# A minibinder on the β-sheet of a fungal cyclin-dependent kinases regulatory subunit

The starting design was a helical minibinder of 72 residues, lying across the β-sheet and adjoining loops of its target, a fungal cyclin-dependent kinases regulatory subunit. All structures, and every judgment of whether a swap strengthened, weakened or preserved binding, were computed rather than measured.

Target sequence: MTPEEMGIDTSRRNPSPRPLSDNERARLEEFIDSIHYSTRYSDSEYEYRHVQLPKAMLKAIPSDYHDKSKGTLKLLWEEEWRAMGITQSLGWEHYEVHEPEPHILLFKRPLNYQPPQC

Starting binder sequence: SEEFEEDLLRFLKSFGGQPAKEFRREVERIFREKSGEEAEEEIKRLAEKIFPPAAELIELFFKRRREEEEEG

Folding the sequences together gives this model.
């Protein structure tokens, strides 16, 4: 299932996945062990969870990943949030920001997600 | 107050899925019947029951709200 089929507004992402430089990655590594992963909940279509980044981590994330007009992150490509150190199984997509607490990222995954293999 | 209810609902609006939608609807019901600390305790209990991931976020919301009130 593509992000668009999941209803994710991909126009809110970078036009293509932006790689982190080695320096940028190094600045984020100190925070990885402090990332908090919520329990999950579901409805008939999706599983959901949120991920809380340390507030200092949010500040260390390069400006190209921020939505300056909202004061939040952009919606992130999978490659982007994995490169930052967020670790989740396959199928999760960053579907929404949380403007009151911008260090909270909202994720969802199809209930029937099957990796491409047999 | 009504501003408090609106702030909490705004805090919760981004969360997707039917459990989040149901939780917001129940929050509105609670505020029609209760206020203050009584409403807060009922909302916390409800989150643990039907929207467990929100319980920690609800605590964050109330903590931030108390800090704002102490600042004036």
């Amino acid at each position: 299932m593509t992000p668009e089929e999941m209803g994710i507004d991909t126009s809110r992402r970078n036009p293509s996945p932006r790689p982190l430089s080695d320096n940028e990655r190094a600045r984020l590594e100190e925070f990885i062990d402090s990332i908090h992963y919520s329990t999950r909940y579901s409805d008939s279509e999706y599983e959901y969870r949120h991920v809380q980044l340390p507030k200092a981590m949010l500040k260390a994330i390069p400006s190209d990943y921020h939505d300056k007009s909202k004061g939040t992150l952009k919606l992130l490509w999978e490659e982007e949030w994995r490169a930052m150190g967020i670790t989740q199984s396959l199928g999760w997509e960053h579907y929404e920001v949380h403007e009151p607490e911008p260090h909270i990222l909202l994720f969802k995954r199809p209930l029937n997600y099957q990796p491409p293999q047999c | 107050s009504e501003e408090f209810e609106e702030d909490l609902l705004r805090f919760l609006k981004s969360f997707g899925g039917q459990p989040a939608k149901e939780f917001r609807r129940e929050v509105e019901r609670i505020f029609r019947e209760k206020s203050g600390e009584e409403a807060e305790e009922e909302i916390k209990r409800l989150a643990e029951k039907i929207f467990p991931p929100a319980a920690e976020l609800i605590e964050l919301f109330f903590k931030r709200r108390r800090e704002e009130e102490e600042e004036g």

From the binder's first helix, F11 lay against target H98, P100 and E101. The following loop set F15 on target H50, H98 and L106, while the G16 backbone hydrogen-bonded to target Y41 and Y95. Binder P19, F51 and P53 gathered around that same Y41. Along the fourth helix, L57 met target H50, L60 met target E101 and I104, and R64 formed a salt bridge with E101. This design was the first running best.

## The sheet face and its rim

Round 1 combined F11L and F15I, and the variant was predicted to bind the target far worse. Both rings had rested against target H98, and with smaller aliphatic side chains the binder could not be placed reliably. Lost aromatic packing is a plausible cause, though the two effects cannot be separated.

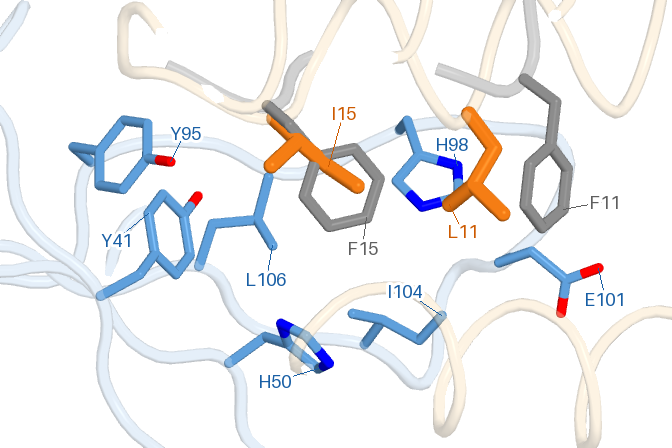
F11L and F15I near target H50, H98, E101 and L106, with old side chains gray, new ones orange and target residues blue. Dashes in these pictures mark polar contacts in a single prediction; the text follows the consensus of the predictions, so the two can differ.

After R10M and L57T in round 2, the computed affinity was far lower. R10, in the first helix, had only grazed target P100, while L57 had leaned on target H50. No dependable pose emerged. A short, polar threonine may cover the sheet poorly, but removing the arginine could also have mattered.

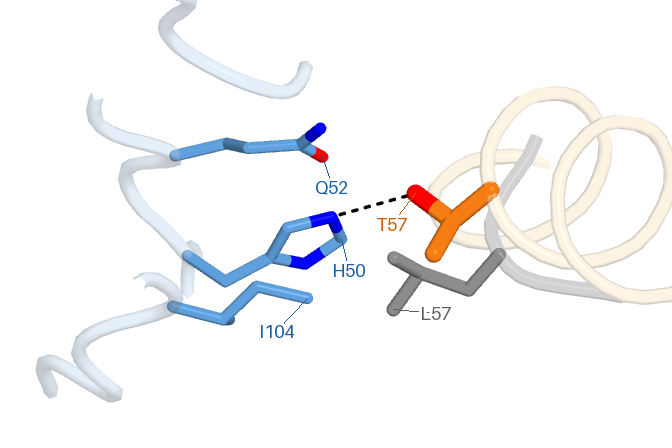
L57T beside target H50, Q52 and I104.

After F15M in round 3, the binder was expected to hold the target more loosely than the running best did. Methionine left target H50, H98 and L106 for Y41, and binder S14 lost its hydrogen bond to the target V97 backbone. New contacts from binder D7, G17 and F61 apparently could not replace a ring seated on the sheet.

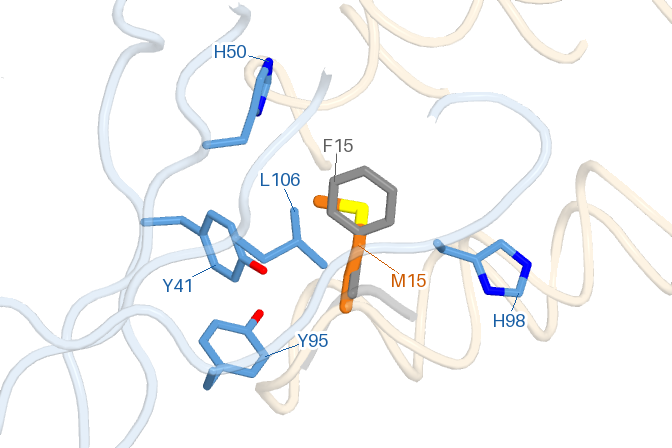
F15M among target Y41, H50, H98 and L106.

The A20W and R64H variant of round 4 was modelled as binding far worse. A20, in the second helix, had just reached target Y41, and R64 had bonded to target E101 and the P100 backbone. With no trustworthy placement, crowding by tryptophan and loss of the salt bridge both remain possible explanations.

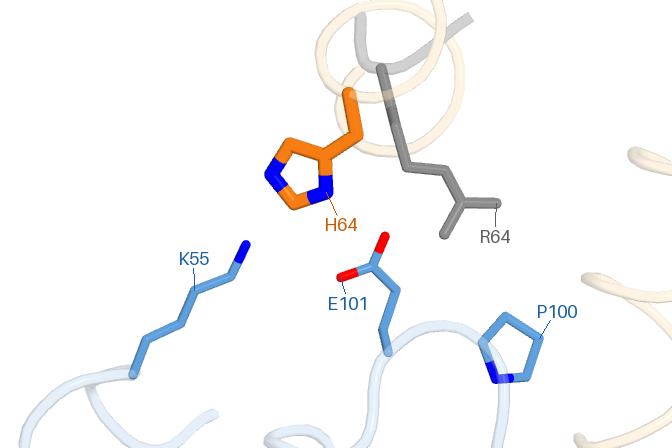
R64H near target K55, P100 and E101.

## The glycine loop and the first helix

After G17F in round 5, the predicted affinity was far lower. This loop glycine had brushed target D43 and Y48, and the variant had no convincing pose. I suspect that the loop either lacks room for a ring or needs backbone angles that favor glycine.

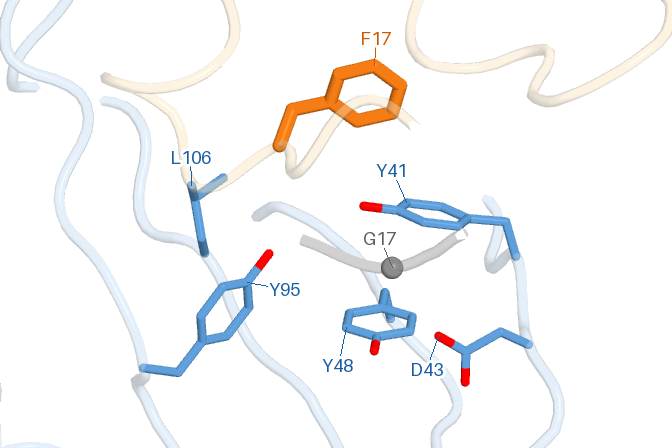
G17F laid onto the earlier design's pose, near target Y41, D43, Y48 and Y95.

With F11L and G17D in round 6, the modelled grip was far looser than the running best's. The complex was too uncertain to read. Leucine may have reduced packing around target H98 and P100, and aspartate may have been repelled by target D43, but neither swap was isolated.

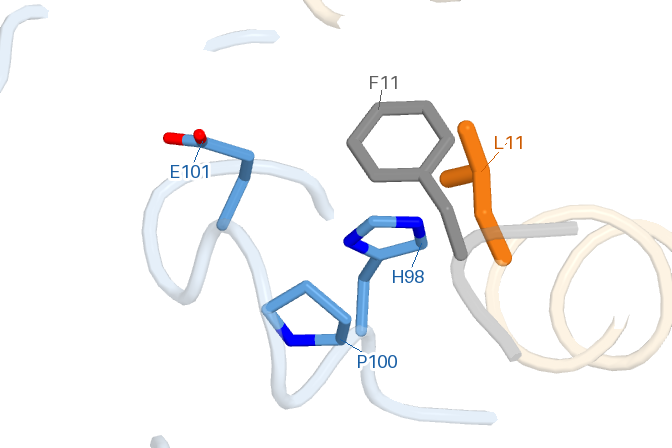
F11L laid onto the earlier design's pose, beside target H98, P100 and E101.

The F11V variant of round 7 was predicted to bind worse. Valine kept the backbone hydrogen bond to target H98 and still touched H98 and P100, but no longer reached E101, suggesting that the ring's reach was useful. Binder R64 also lost its bond to target P100 and came near the like charge of target K55.

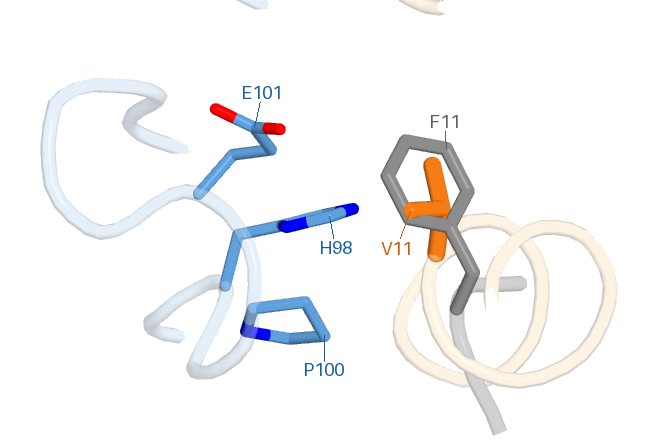
F11V against target H98, P100 and E101.

## Around target Y41 and H98

After P53L in round 8, the computed affinity was about the same. Proline, early in the fourth helix, had rested on target Y41, whereas leucine only skimmed target S38, T39 and H50. The proline therefore seemed dispensable, but the swap was not kept.

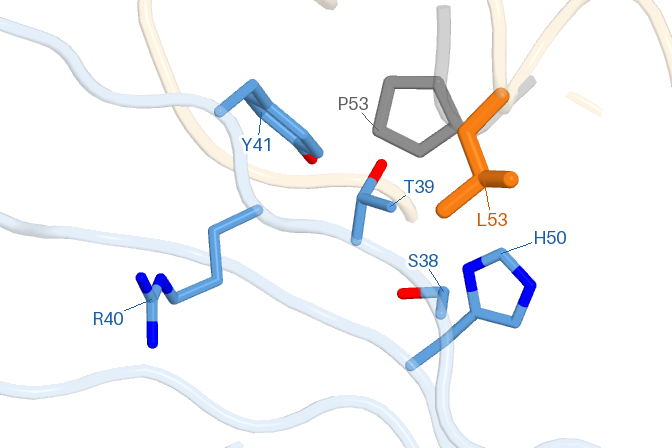
P53L near target S38, T39, Y41 and H50.

After F11Y in round 9, the binder was expected to hold on about as tightly as the running best. Tyrosine preserved the packing against target H98, P100 and E101, although the backbone hydrogen bond to H98 disappeared. The shared aromatic ring probably did most of the work, and phenylalanine stayed.

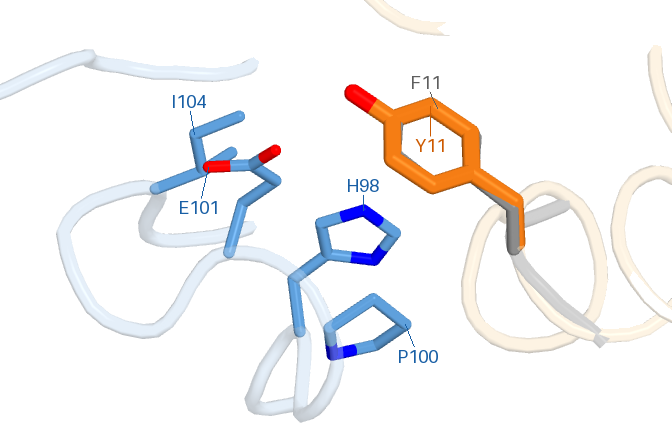
F11Y beside target H98, P100, E101 and I104.

The S14R variant of round 10 was modelled as binding worse. This loop position traded its hydrogen bond to the target V97 backbone for packing against target E96 and salt bridges with E96 and E99. Such charge pairs may not repay the cost of desolvating and ordering a long side chain.

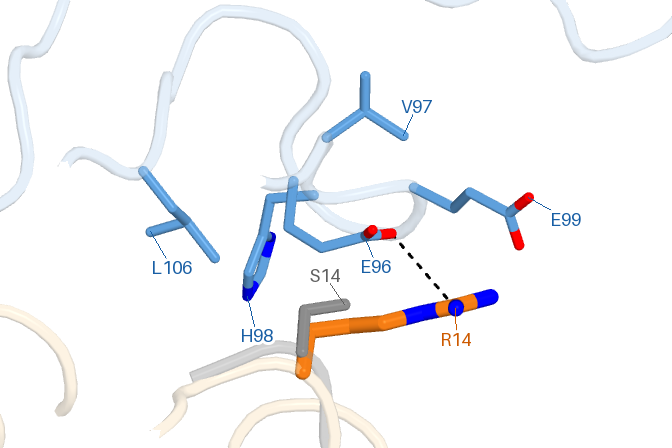
S14R near target E96, V97, H98 and E99.

After G17I in round 11, the predicted affinity was far lower. Glycine had made only glancing contact with target D43 and Y48, yet the variant could not be positioned with confidence. As with phenylalanine, I would infer a limit on space or backbone geometry.

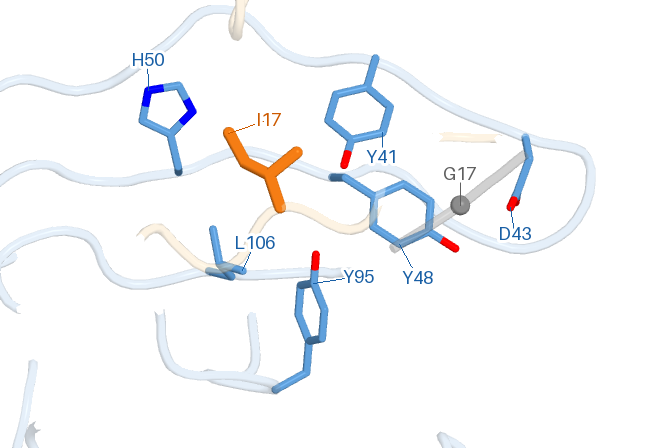
G17I laid onto the earlier design's pose, near target Y41, D43, Y48 and Y95.

With P53A in round 12, the binder was predicted to hold on far more tightly, and this became the running best. Alanine lay against target Y41 as proline had. Binder E56 let go of target H36, while R64 lost its bond to target P100 and approached target K55. These contacts do not explain the gain. Perhaps alanine relaxed the helix while preserving a fit that leucine could not.

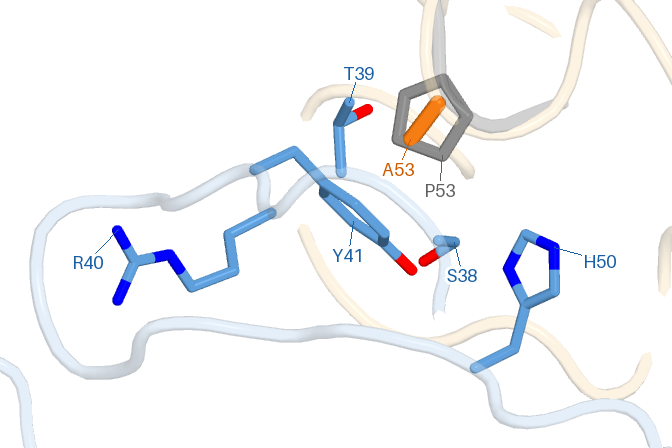
P53A beside target S38, T39, Y41 and H50.

Round 13 added F11Y and L57P to the P53A design, and the variant was computed to bind far worse. Tyrosine retained the contacts with target H98 and E101, while position 57 kept target H50 but lost I104. Since F11Y alone had been neutral in the starting design, suspicion falls on proline, which tends to disrupt a helix.

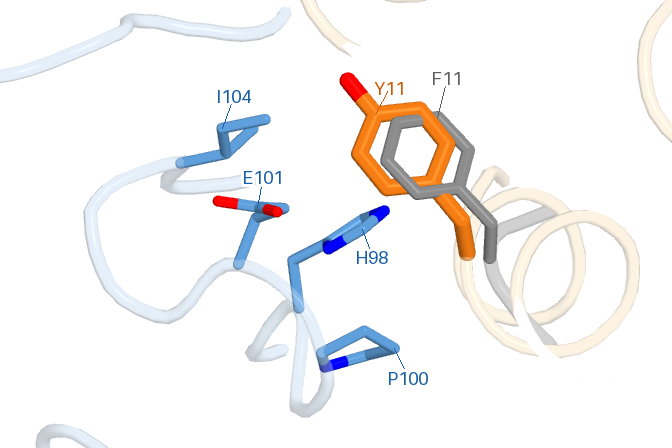
F11Y near target H98, P100, E101 and I104.

After F51N in round 14, the expected affinity was far lower. The loop phenylalanine had pressed against target Y41, and asparagine left no reliable complex. A small amide probably could not replace that hydrophobic surface, which may also have supported the binder's own fold.

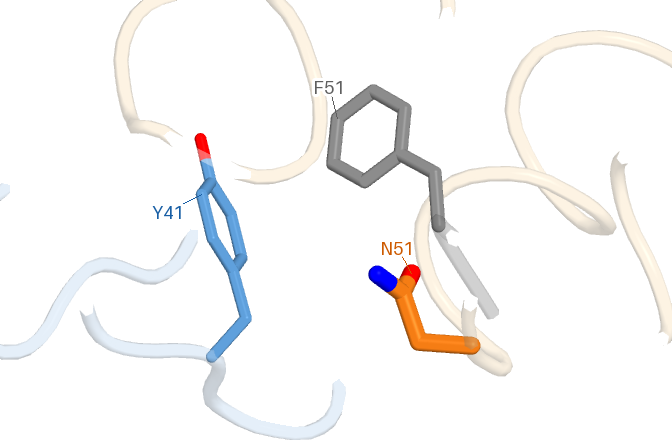
F51N laid onto the earlier design's pose, next to target Y41.

## The central loop and surrounding helices

After G16P and P19A in round 15, the modelled hold was far looser than the running best's. G16 had bonded through its backbone to target Y41 and Y95, and P19 had covered target Y41 and S42. The new pose was uncertain. Proline at 16 removes an amide hydrogen and restricts the turn, though losing the ring at 19 may have contributed too.

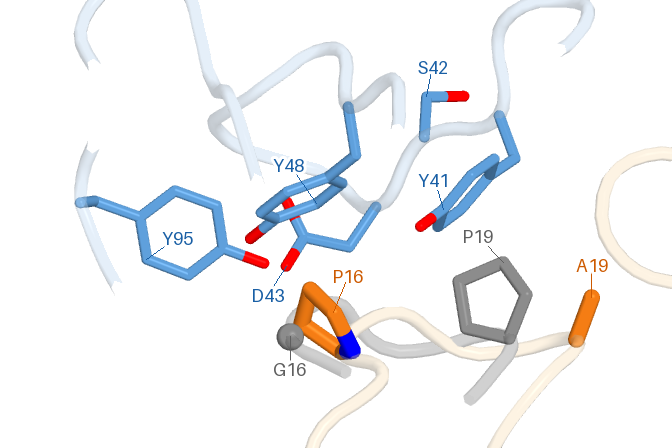
G16P and P19A near target Y41, S42, D43 and Y95.

The F11L and Q18H variant of round 16 was predicted to bind far worse. Leucine still touched target H98 and E101 but lost the backbone hydrogen bond to H98. In the second helix, histidine lay against target D43, and its backbone bonded to target S42 in place of D43. Despite new contacts elsewhere, binder S14 and G16 lost their bonds to target V97 and Y41, respectively. That suggests a shifted loop, for which either swap could be responsible.

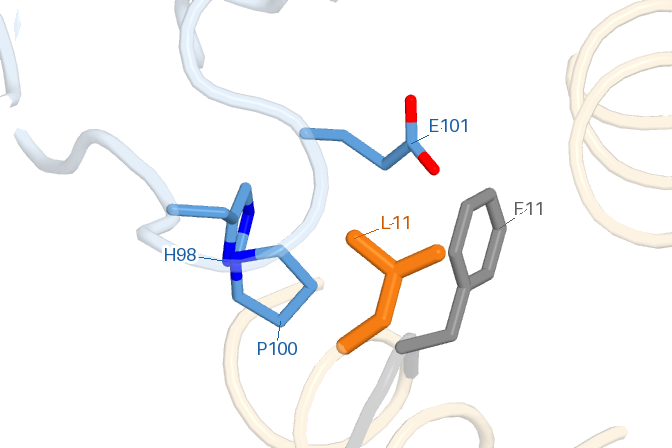
F11L against target H98, P100 and E101.

After E2G and S14P in round 17, the computed affinity was higher, and both swaps joined P53A in the running best. Position 2, in the first helix, made no lasting target contact before or after. Proline at 14 gave up the bond to target V97 but stayed against target H98. It may have stiffened the loop usefully, but the contacts do not explain the gain, and neither swap was tested alone.

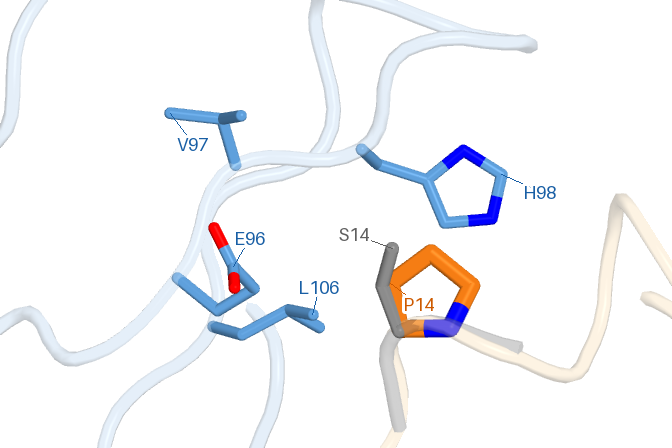
S14P beside target E96, V97, H98 and L106.

With L60R and F61Y in round 18, the binder was expected to hold on about as tightly as the running best, which stayed in place. By then neither fourth-helix position consistently engaged the target. Arginine merely grazed target Q52 and tyrosine found no steady partner, which fits the neutral result.

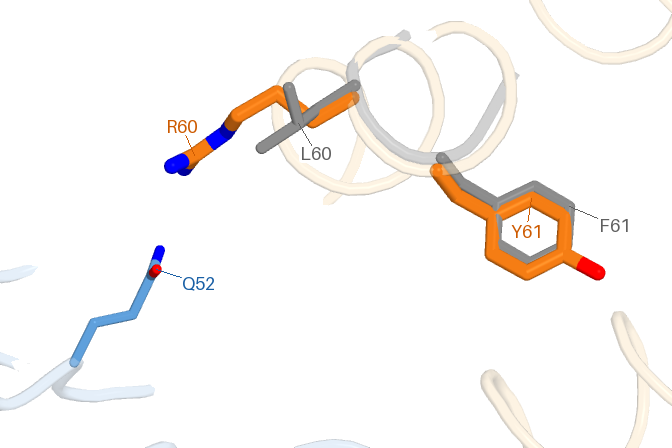
L60R and F61Y with target Q52.

The F15R variant of round 19 was predicted to bind far worse. Arginine kept target L106 but lost H50 and H98, and binder G16 and Q18 lost their backbone bonds to target Y41 and D43, respectively. Taken with methionine, this suggests that the site prefers a flat, hydrophobic ring to a flexible chain, especially a charged one.

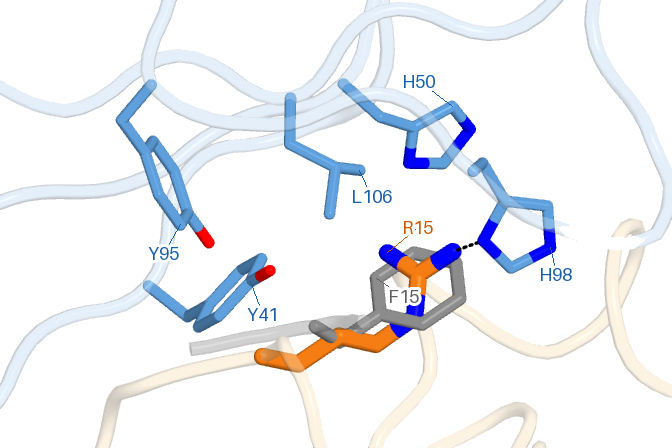
F15R among target Y41, H50, H98 and L106.

## What the target wants from a binder

The best design overall came from round 17 and carried E2G, S14P and P53A. It was predicted to bind far better than the start, with a confidently modelled interface.

Final binder sequence: SGEFEEDLLRFLKPFGGQPAKEFRREVERIFREKSGEEAEEEIKRLAEKIFPAAAELIELFFKRRREEEEEG

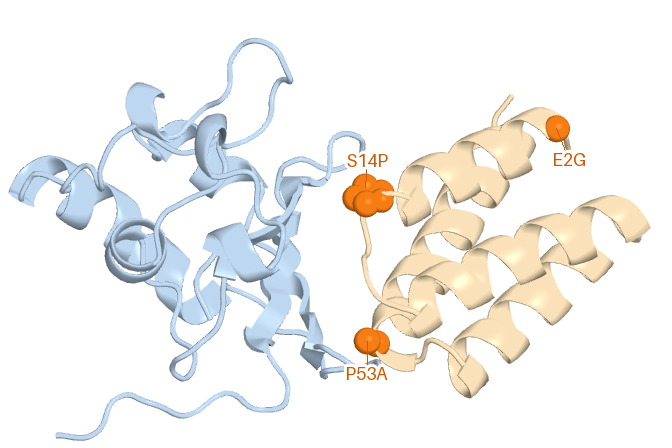
The whole final complex, with the target pale blue, the binder pale orange and side chains that differ from the start as orange spheres.

The predictions favor aromatic rings at the heart of the interface: binder F15 on target H50, H98 and L106, phenylalanine or tyrosine at 11 against target H98 and E101, and F51 on target Y41. Beside that tyrosine, they prefer a small alanine at binder position 53. They also favor glycine at 17 and a backbone that lets binder G16 and Q18 bond to target Y41, Y95 and D43. Proline at 14 is supported only together with E2G.

Binder P19, L57 and R64 seem worth keeping for their packing and salt bridge, although each was changed only in a pair, while positions 60 and 61 appear tolerant. The predictions argue against bulk at 17, arginine at 14 or 15, giving up the central rings and, probably, proline at 57. Overall, they favor preserving the fit of the rings and loop over adding polar contacts at the rim.